Target, a ribbon-helix-helix antitoxin from a bacterial toxin-antitoxin system: MPEKIYSFNGKDITMNVCIQIRAVVKLLQERFHIAFEEAVVLFYKSETYKTLQETENGLWAESAEYIADRYYEEQGK

Starting design, an 85-residue minibinder: QLEAILARRRRLKKKAEKKLKKLKKKKKSSSSSSASAATKELPIAAVETAIQFLSAMEKSPSSVSKMEEIIDFYEQLFDSLLAAN

Co-folded model of the target and the binder:
């Protein structure tokens, strides 16, 4: 299987996506008072994470706090 | 520095690939065993994504500090979730 590369406007932004995932996981730990392992699993299963991977929507370029807010709203909190 | 970071990346990728093989073997022998109370297990898709990110780091290097942050994240992940079975 070819490796997936995240791109936007012809630029490889895979590292940008990785950085945001890390930042959002830290925010989830702080906001929900949960362990690192739980925050990772919950975020990776969320629709917000799937949206983050779809680079055309621009979510990857928002602040980590905005992305975490989106996750929070997804959970109905 | 950069060389050490890239060596850590390669080692982590090998560990993740080994773990993925083990997870796929387990999935074949247990088609729908979702009753596991171990909510800390990463989905197979997340392990595949981690491998993709580690591979992308080699092809599109970023600043040393950003790469180190990502490697630290994945080391913590492997120590906590990928190594604990």
């Amino acid at each position: 299987m070819p490796e997936k590369i995240y791109s936007f406007n012809g630029k490889d932004i895979t590292m940008n996506v990785c950085i945001q995932i890390r930042a959002v996981v830290k925010l989830l730990q702080e906001r929900f008072h949960i362990a690192f392992e739980e925050a990772v699993v919950l975020f990776y299963k969320s629709e917000t994470y799937k949206t983050l991977q779809e680079t055309e929507n621009g979510l990857w370029a928002e602040s980590a706090e905005y992305i975490a807010d989106r996750y929070y709203e997804e959970q109905g909190k | 520095q950069l060389e050490a970071i890239l060596a850590r990346r390669r080692r982590l990728k090998k560990k993740a690939e080994k773990k993925l093989k083990k997870l796929k073997k387990k999935k074949k022998s247990s088609s729908s065993s979702s009753a596991s109370a171990a909510t800390k297990e990463l989905p197979i898709a997340a392990v595949e994504t981690a491998i993709q990110f580690l591979s992308a780091m080699e092809k599109s290097p970023s600043s040393v500090s950003k790469m180190e942050e990502i490697i630290d994240f994945y080391e913590q992940l492997f120590d906590s979730l990928l190594a604990a079975n």

The target's site is largely helical. It offers nonpolar side chains (Met15, Cys18, Ile19, Ile21, Val25, Phe36, Val40, Val41), the rings of Tyr44 and Tyr49, and charged Arg22, Lys26 and Glu37, while a loop adds Glu3, Lys4 and Tyr6. The binder meets it mainly with helices 2 and 3. All structures and binding effects described here are computed, and none is measured.

## Methionine at 76

Would changing the binder's glutamine 76 to methionine disrupt binding? Yes, predicted binding suffers. Gln76, in helix 3, rests against the target's Phe36. Methionine would seem a reasonable neighbor for an aromatic ring, but the variant cannot be placed reliably on the target, so no contacts explain the decline.

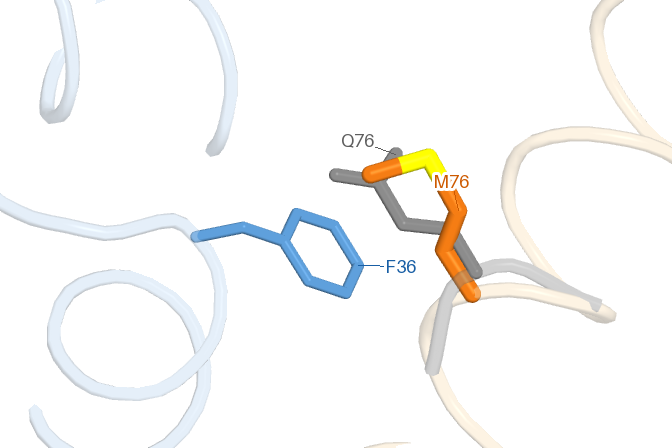
Glutamine 76 to methionine beside target Phe36, with the old side chain gray, the new one orange and target residues blue. Here and below, any dashes link polar atoms that lie close in one sampled model; the text goes by what most predictions agree on, which may be fewer bonds.

## Leucine at 66

Would the lysine 66 to leucine variant be a stronger or weaker candidate? Neither; the prediction looks equivalent. Both side chains reach from helix 3 to the target's Ile19, suggesting that lysine's hydrocarbon stem already supplies what leucine offers. Binder Ser62 loses touch with target Met15 at no evident cost.

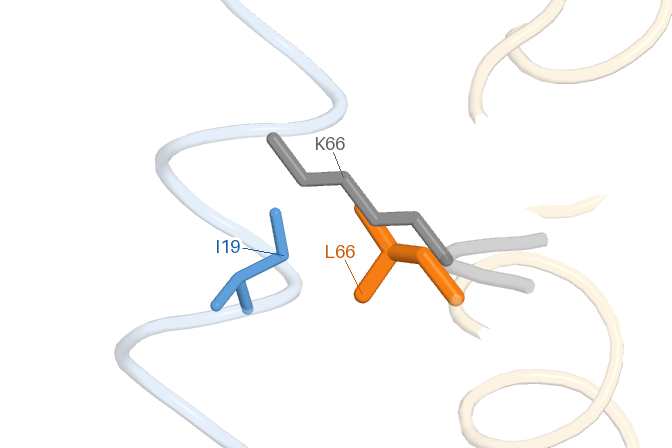
Lysine 66 to leucine beside target Ile19.

## Glutamate at 52, tyrosine at 73

What do glutamine 52 to glutamate and phenylalanine 73 to tyrosine together do to binding? They are predicted to impair it. Gln52, in helix 2, lies against the target's Lys4, and Phe73, in helix 3, nestles among its Arg22, Val25, Phe36 and Val40. The variant has no dependable pose. A hydroxyl may suit that mostly nonpolar patch poorly, but neither substitution can be blamed separately.

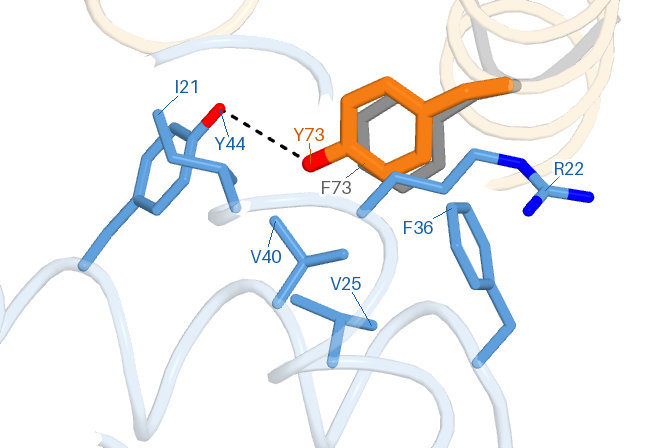
Phenylalanine 73 to tyrosine among target Ile21, Arg22, Val25, Phe36, Val40 and Tyr44.

## Glutamate at 76

Can glutamine 76 to glutamate be made without losing binding? Yes, binding is expected to hold steady. Glutamate keeps the contact with the target's Phe36 and adds a salt bridge to its Lys26. Such pairs often gain little when water competes for both charges, which may be the case here.

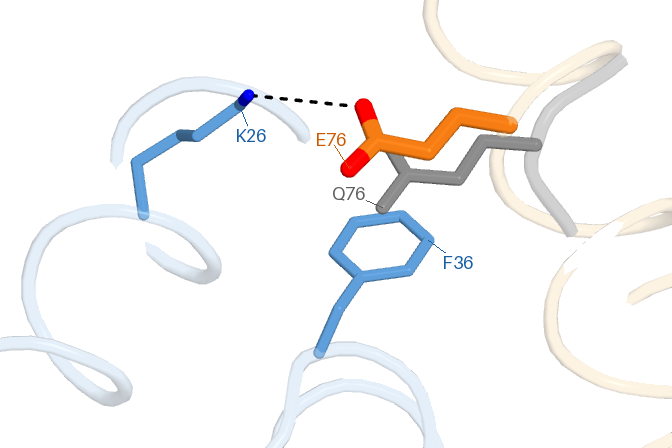
Glutamine 76 to glutamate near target Lys26 and Phe36.

## Methionine at 70

Would isoleucine 70 to methionine be worth keeping? Yes, predicted binding improves. Ile70, in helix 3, touches the target's Met15, Cys18 and Ile19. Methionine keeps Cys18 and Ile19 but trades Met15 for Arg22, while binder Ser62 also leaves Met15. A longer, unbranched side chain may follow this surface more comfortably. Met70 is carried forward into the best design so far.

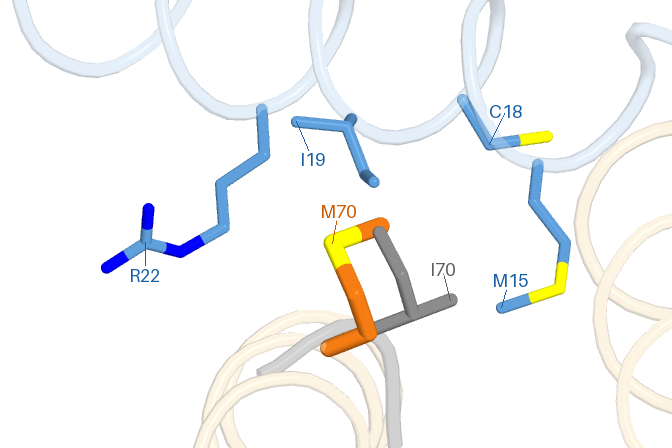
Isoleucine 70 to methionine among target Met15, Cys18, Ile19 and Arg22.

## Valine at 80

Would serine 80 to valine disrupt binding? No, modelled binding looks undisturbed. Ser80, at the end of helix 3, leans on the target's Glu37, and valine touches both Glu37 and Phe36. The extra nonpolar contact brings no clear benefit, so serine stays.

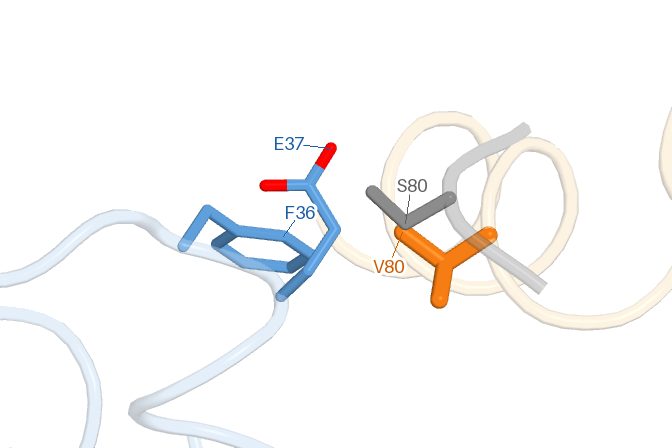
Serine 80 to valine beside target Phe36 and Glu37.

## Leucine at 66, with Met70

Is lysine 66 to leucine a stronger or weaker candidate now that Met70 is present? Neither, by prediction. Leucine again takes over lysine's contact with the target's Ile19, while binder Ser80 slips away from target Glu37. The positive charge at 66 seems dispensable with either residue at 70.

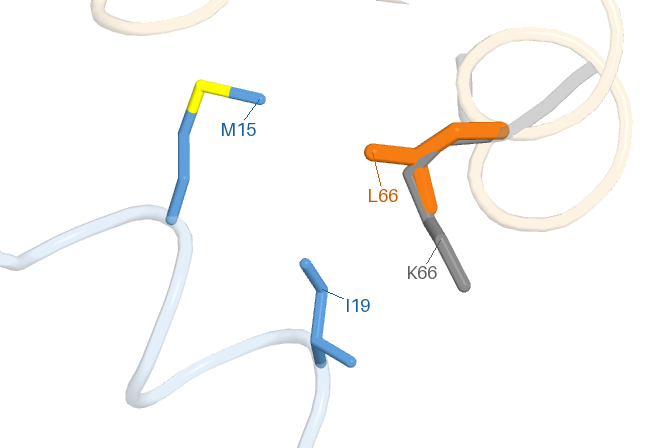
Leucine replacing lysine 66 near target Met15 and Ile19.

## Threonine at 77

How does leucine 77 to threonine affect binding? It has no appreciable computed effect. Leu77, in helix 3, spans the target's Phe36 and Val40, whereas the shorter threonine reaches only Phe36. Elsewhere, binder Thr49 gains packing and a hydrogen bond with target Tyr6, and binder Ala56 leaves target Thr14. These shifts may offset one another.

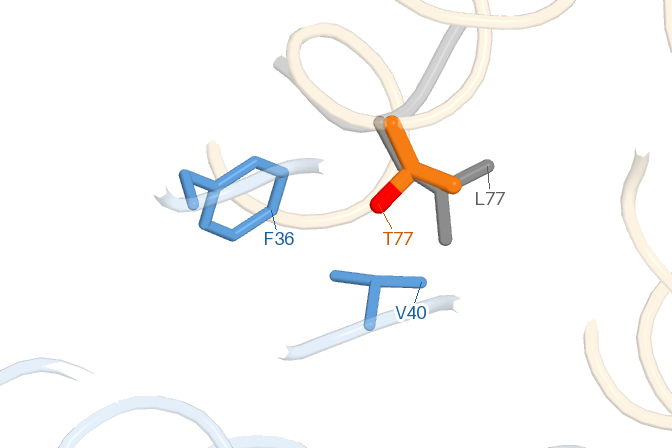
Leucine 77 to threonine near target Phe36 and Val40.

## Aspartate at 73

Can phenylalanine 73 to aspartate be made without losing binding? No, predicted binding drops sharply. In the best design so far, Phe73 sits against the target's Arg22, Val25 and Phe36. With aspartate, no credible pose emerges. Exchanging a broad ring for a small charged group probably leaves this patch uncovered, even though arginine offers an opposite charge nearby.

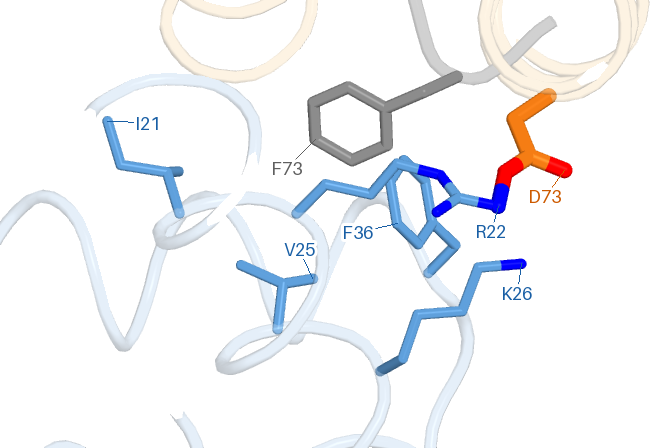
Phenylalanine 73 to aspartate among target Ile21, Arg22, Val25, Lys26 and Phe36.

## Methionine at 74

Would tyrosine 74 to methionine be worth adopting? No, computed binding declines steeply. Tyr74, in helix 3, only grazes the target's Cys18, yet without it the binder's placement becomes uncertain. So faint a contact does not explain the loss. The ring may instead support the binder's own fold.

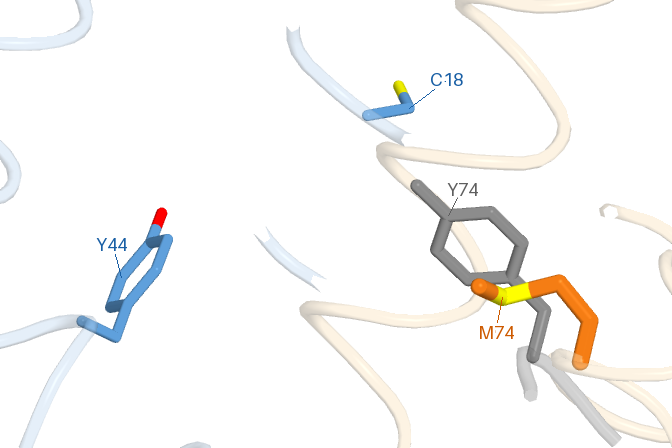
Tyrosine 74 to methionine near target Cys18 and Tyr44.

## Glutamine at 77

Would leucine 77 to glutamine disrupt binding? Yes, it is predicted to weaken. Glutamine retains leucine's contacts with the target's Phe36 and Val40, and binder Gln52 even picks up target Pro2. The cost may come from pressing a polar amide against nonpolar side chains. Threonine, though also polar, stops short of Val40 and could escape that penalty.

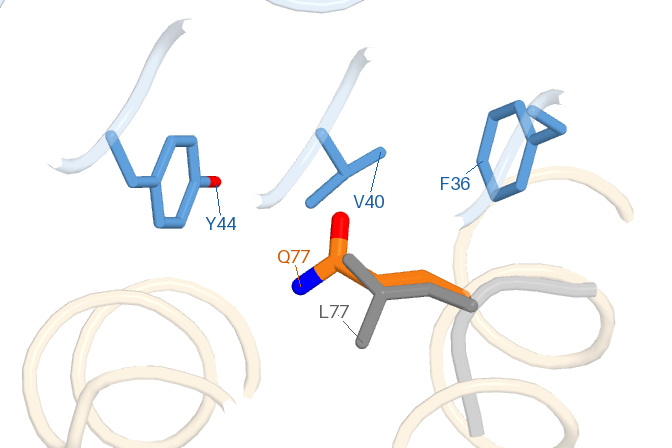
Leucine 77 to glutamine near target Phe36, Val40 and Tyr44.

## Lysine at 42

Would the leucine 42 to lysine variant be a stronger or weaker candidate? Weaker, the prediction suggests. Leu42, in the loop before helix 2, touches the target's Val41, while lysine lies against its Tyr44 and Lys45 instead. Giving up a nonpolar pairing and bringing positive charges together could both contribute.

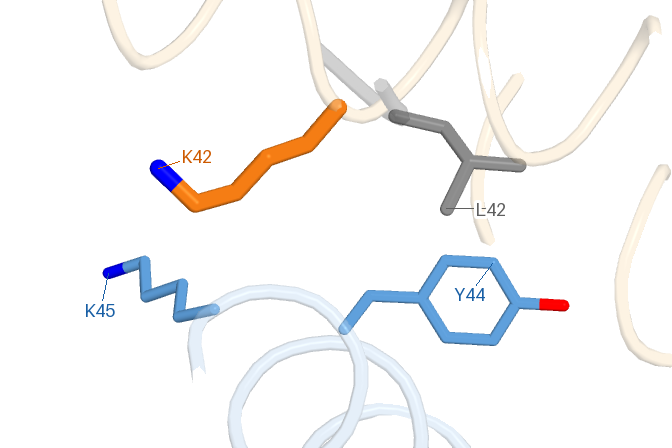
Leucine 42 to lysine near target Tyr44 and Lys45, with the old binder laid onto the new pose.

## Aspartate at 49

What does threonine 49 to aspartate do to binding? It improves it, as modelled. Binder Thr49, in helix 2, rests on the target's Tyr44 and hydrogen-bonds to the target's Tyr49. Aspartate hydrogen-bonds to target Tyr6, Tyr44 and Tyr49, and also packs against Tyr6. A carboxylate is a good acceptor for tyrosine hydroxyls, which likely explains the gain. Binder Lys40 and Glu69 also come into contact with target Glu37 and Arg22, respectively. Asp49 joins Met70 in the best design so far.

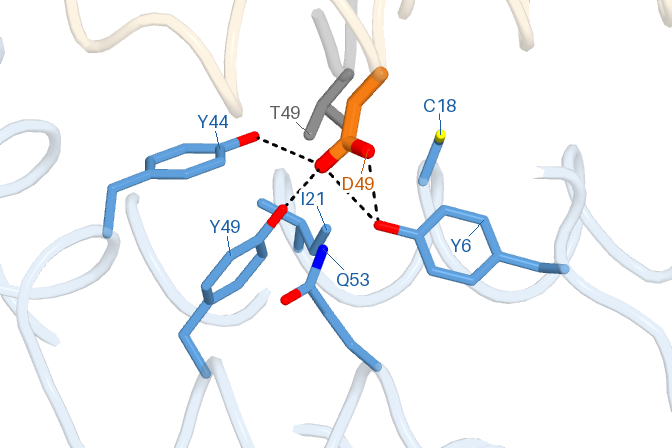
Threonine 49 to aspartate among target Tyr6, Cys18, Ile21, Tyr44, Tyr49 and Gln53.

## Leucine at 76

Can glutamine 76 to leucine be made without losing binding? Yes, predicted binding stays level. Leucine rests on the target's Phe36 just as glutamine does. The position thus accepts neutral polar, acidic and nonpolar side chains, which leaves methionine's earlier result unexplained.

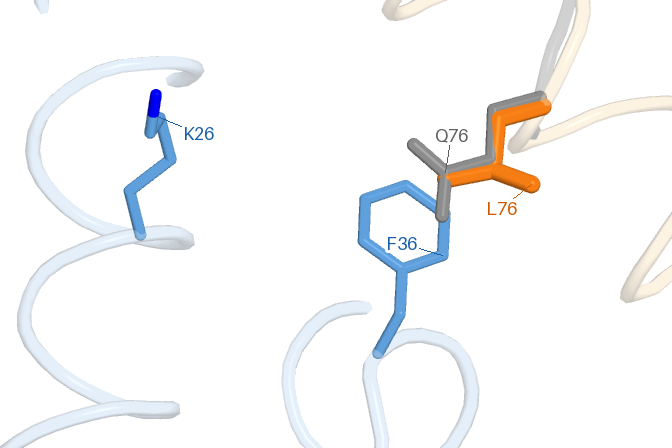
Glutamine 76 to leucine near target Lys26 and Phe36.

## Arginine at 66

Would lysine 66 to arginine be worth keeping? Not especially; computed binding barely changes. Arginine touches the target's Ile19, as lysine does, and finds no new partner. All the residues tried here offer a stretch of hydrocarbon, which may be all that Ile19 asks.

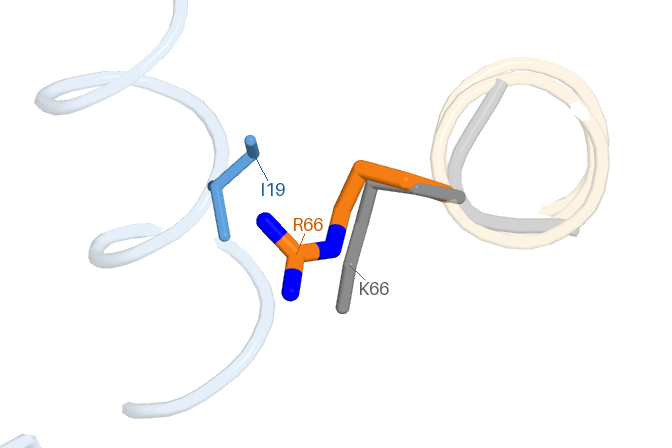
Lysine 66 to arginine beside target Ile19.

## Threonine at 77, with Asp49

Would leucine 77 to threonine disrupt binding now that Asp49 is present? No, the prediction is about the same. Threonine again keeps the target's Phe36 and gives up its Val40. Binder Leu81 gains target Val41, while binder Lys40 leaves target Glu37. Reaching Val40 from this position appears optional.

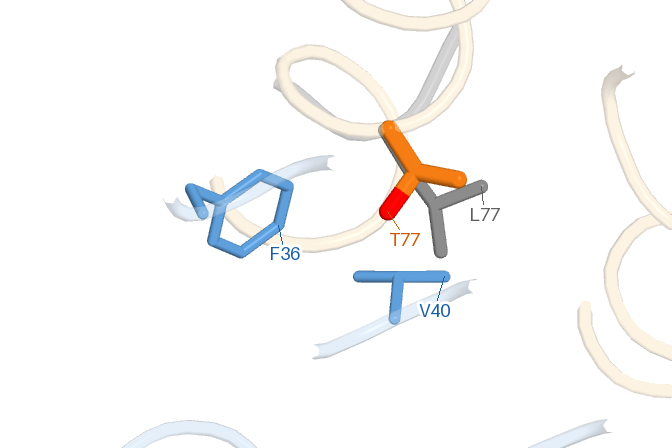
Threonine replacing leucine 77 beside target Phe36 and Val40.

## Methionine at 49

Would the aspartate 49 to methionine variant be a stronger or weaker candidate? Far weaker, by prediction. Methionine touches the target's Ile21 but forfeits aspartate's hydrogen bonds to target Tyr6, Tyr44 and Tyr49. Binder Lys40, Pro43 and Ala45 also lose their hold on target Glu37, Tyr44 and Tyr49, respectively, although binder Tyr74 settles against target Cys18. Nonpolar bulk seems a poor replacement for hydrogen bonding here.

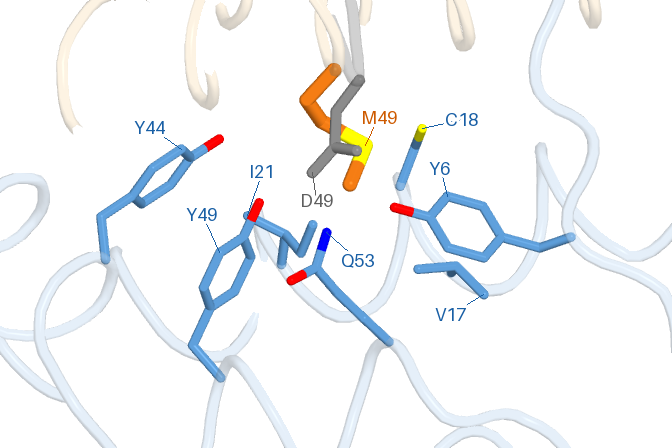
Aspartate 49 to methionine among target Tyr6, Val17, Cys18, Ile21, Tyr44, Tyr49 and Gln53.

## Alanine at 69

How does glutamate 69 to alanine affect binding? It makes little predicted difference. Glu69, in helix 3, lies against the target's Arg22 and forms a salt bridge with it, whereas alanine hardly reaches it. As with glutamate at 76, the charge pair seems to contribute little.

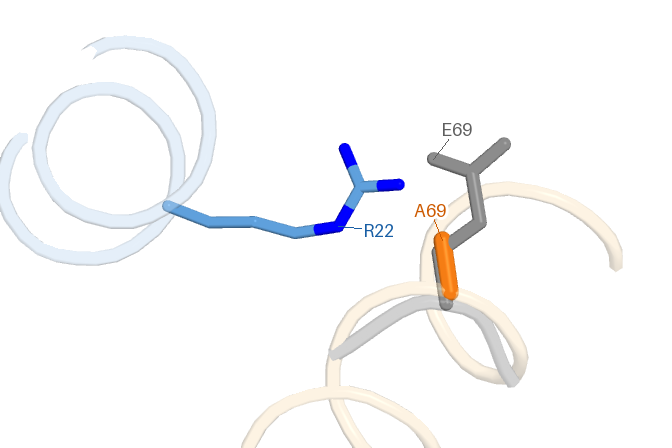
Glutamate 69 to alanine beside target Arg22.

## Alanine at 52, methionine at 53

Can glutamine 52 to alanine and phenylalanine 53 to methionine be made together without losing binding? Yes, binding is expected to improve. In helix 2, Gln52 touches the target's Pro2 and Lys4 and hydrogen-bonds to the Lys4 backbone; alanine keeps only the packing against Lys4. Met53 retains phenylalanine's contacts with target Met15 and Cys18 and adds Ile19. Target Lys4 also gains a contact with binder Glu48 and a salt bridge with binder Asp49. Alanine may make room for Lys4, and methionine may fit its patch better, but their contributions cannot be separated. Both are kept.

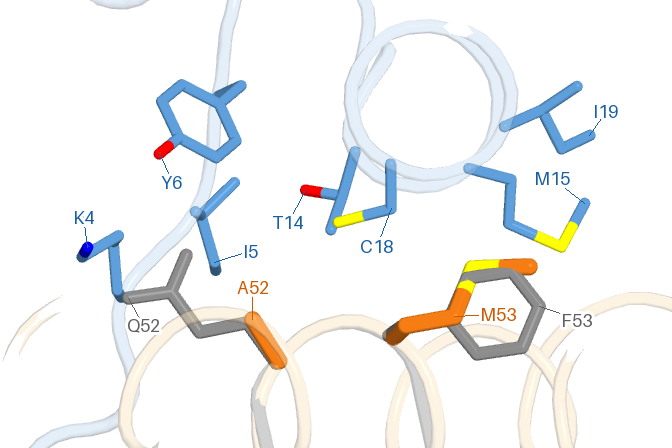
Glutamine 52 to alanine and phenylalanine 53 to methionine near target Lys4, Tyr6, Thr14, Met15, Cys18 and Ile19.

## What the target wants

The best design overall: QLEAILARRRRLKKKAEKKLKKLKKKKKSSSSSSASAATKELPIAAVEDAIAMLSAMEKSPSSVSKMEEMIDFYEQLFDSLLAAN

It carries Asp49, Ala52, Met53 and Met70. Its interface is modelled with confidence, and its predicted binding is far better than that of the starting design.

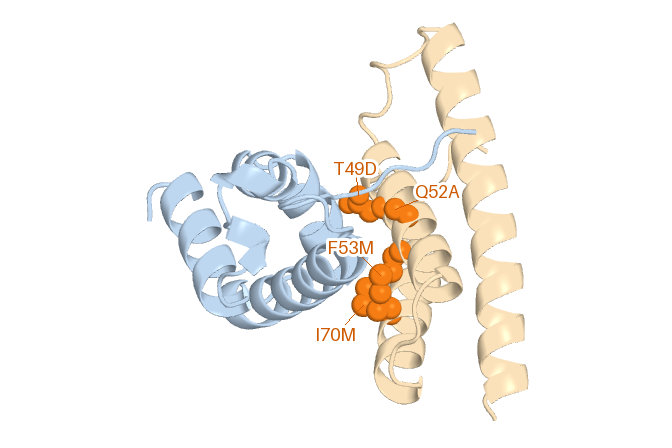
The final complex, with the target pale blue, the binder pale orange and side chains that differ from the start as orange spheres.

The predictions favor a compact hydrogen-bond acceptor at binder position 49, with aspartate engaging the target's Tyr6, Tyr44, Tyr49 and Lys4. They favor flexible nonpolar cover over the target's Cys18 and Ile19, from methionine at 70 and from methionine at 53 when paired with alanine at 52. They also favor keeping the binder's Phe73 against the target's Arg22, Val25 and Phe36, along with its Tyr74 and Leu42.

Binder positions 66, 69 and 80 look tolerant of the substitutions tried, as does 76 apart from methionine, and 77 accepts leucine or threonine. Neither the salt bridge to the target's Lys26 nor the one to its Arg22 shows a clear predicted benefit. The computed results argue most strongly against methionine at 49 or 74 and aspartate at 73. They also discourage lysine at 42, glutamine at 77, and the combination of glutamate at 52 with tyrosine at 73.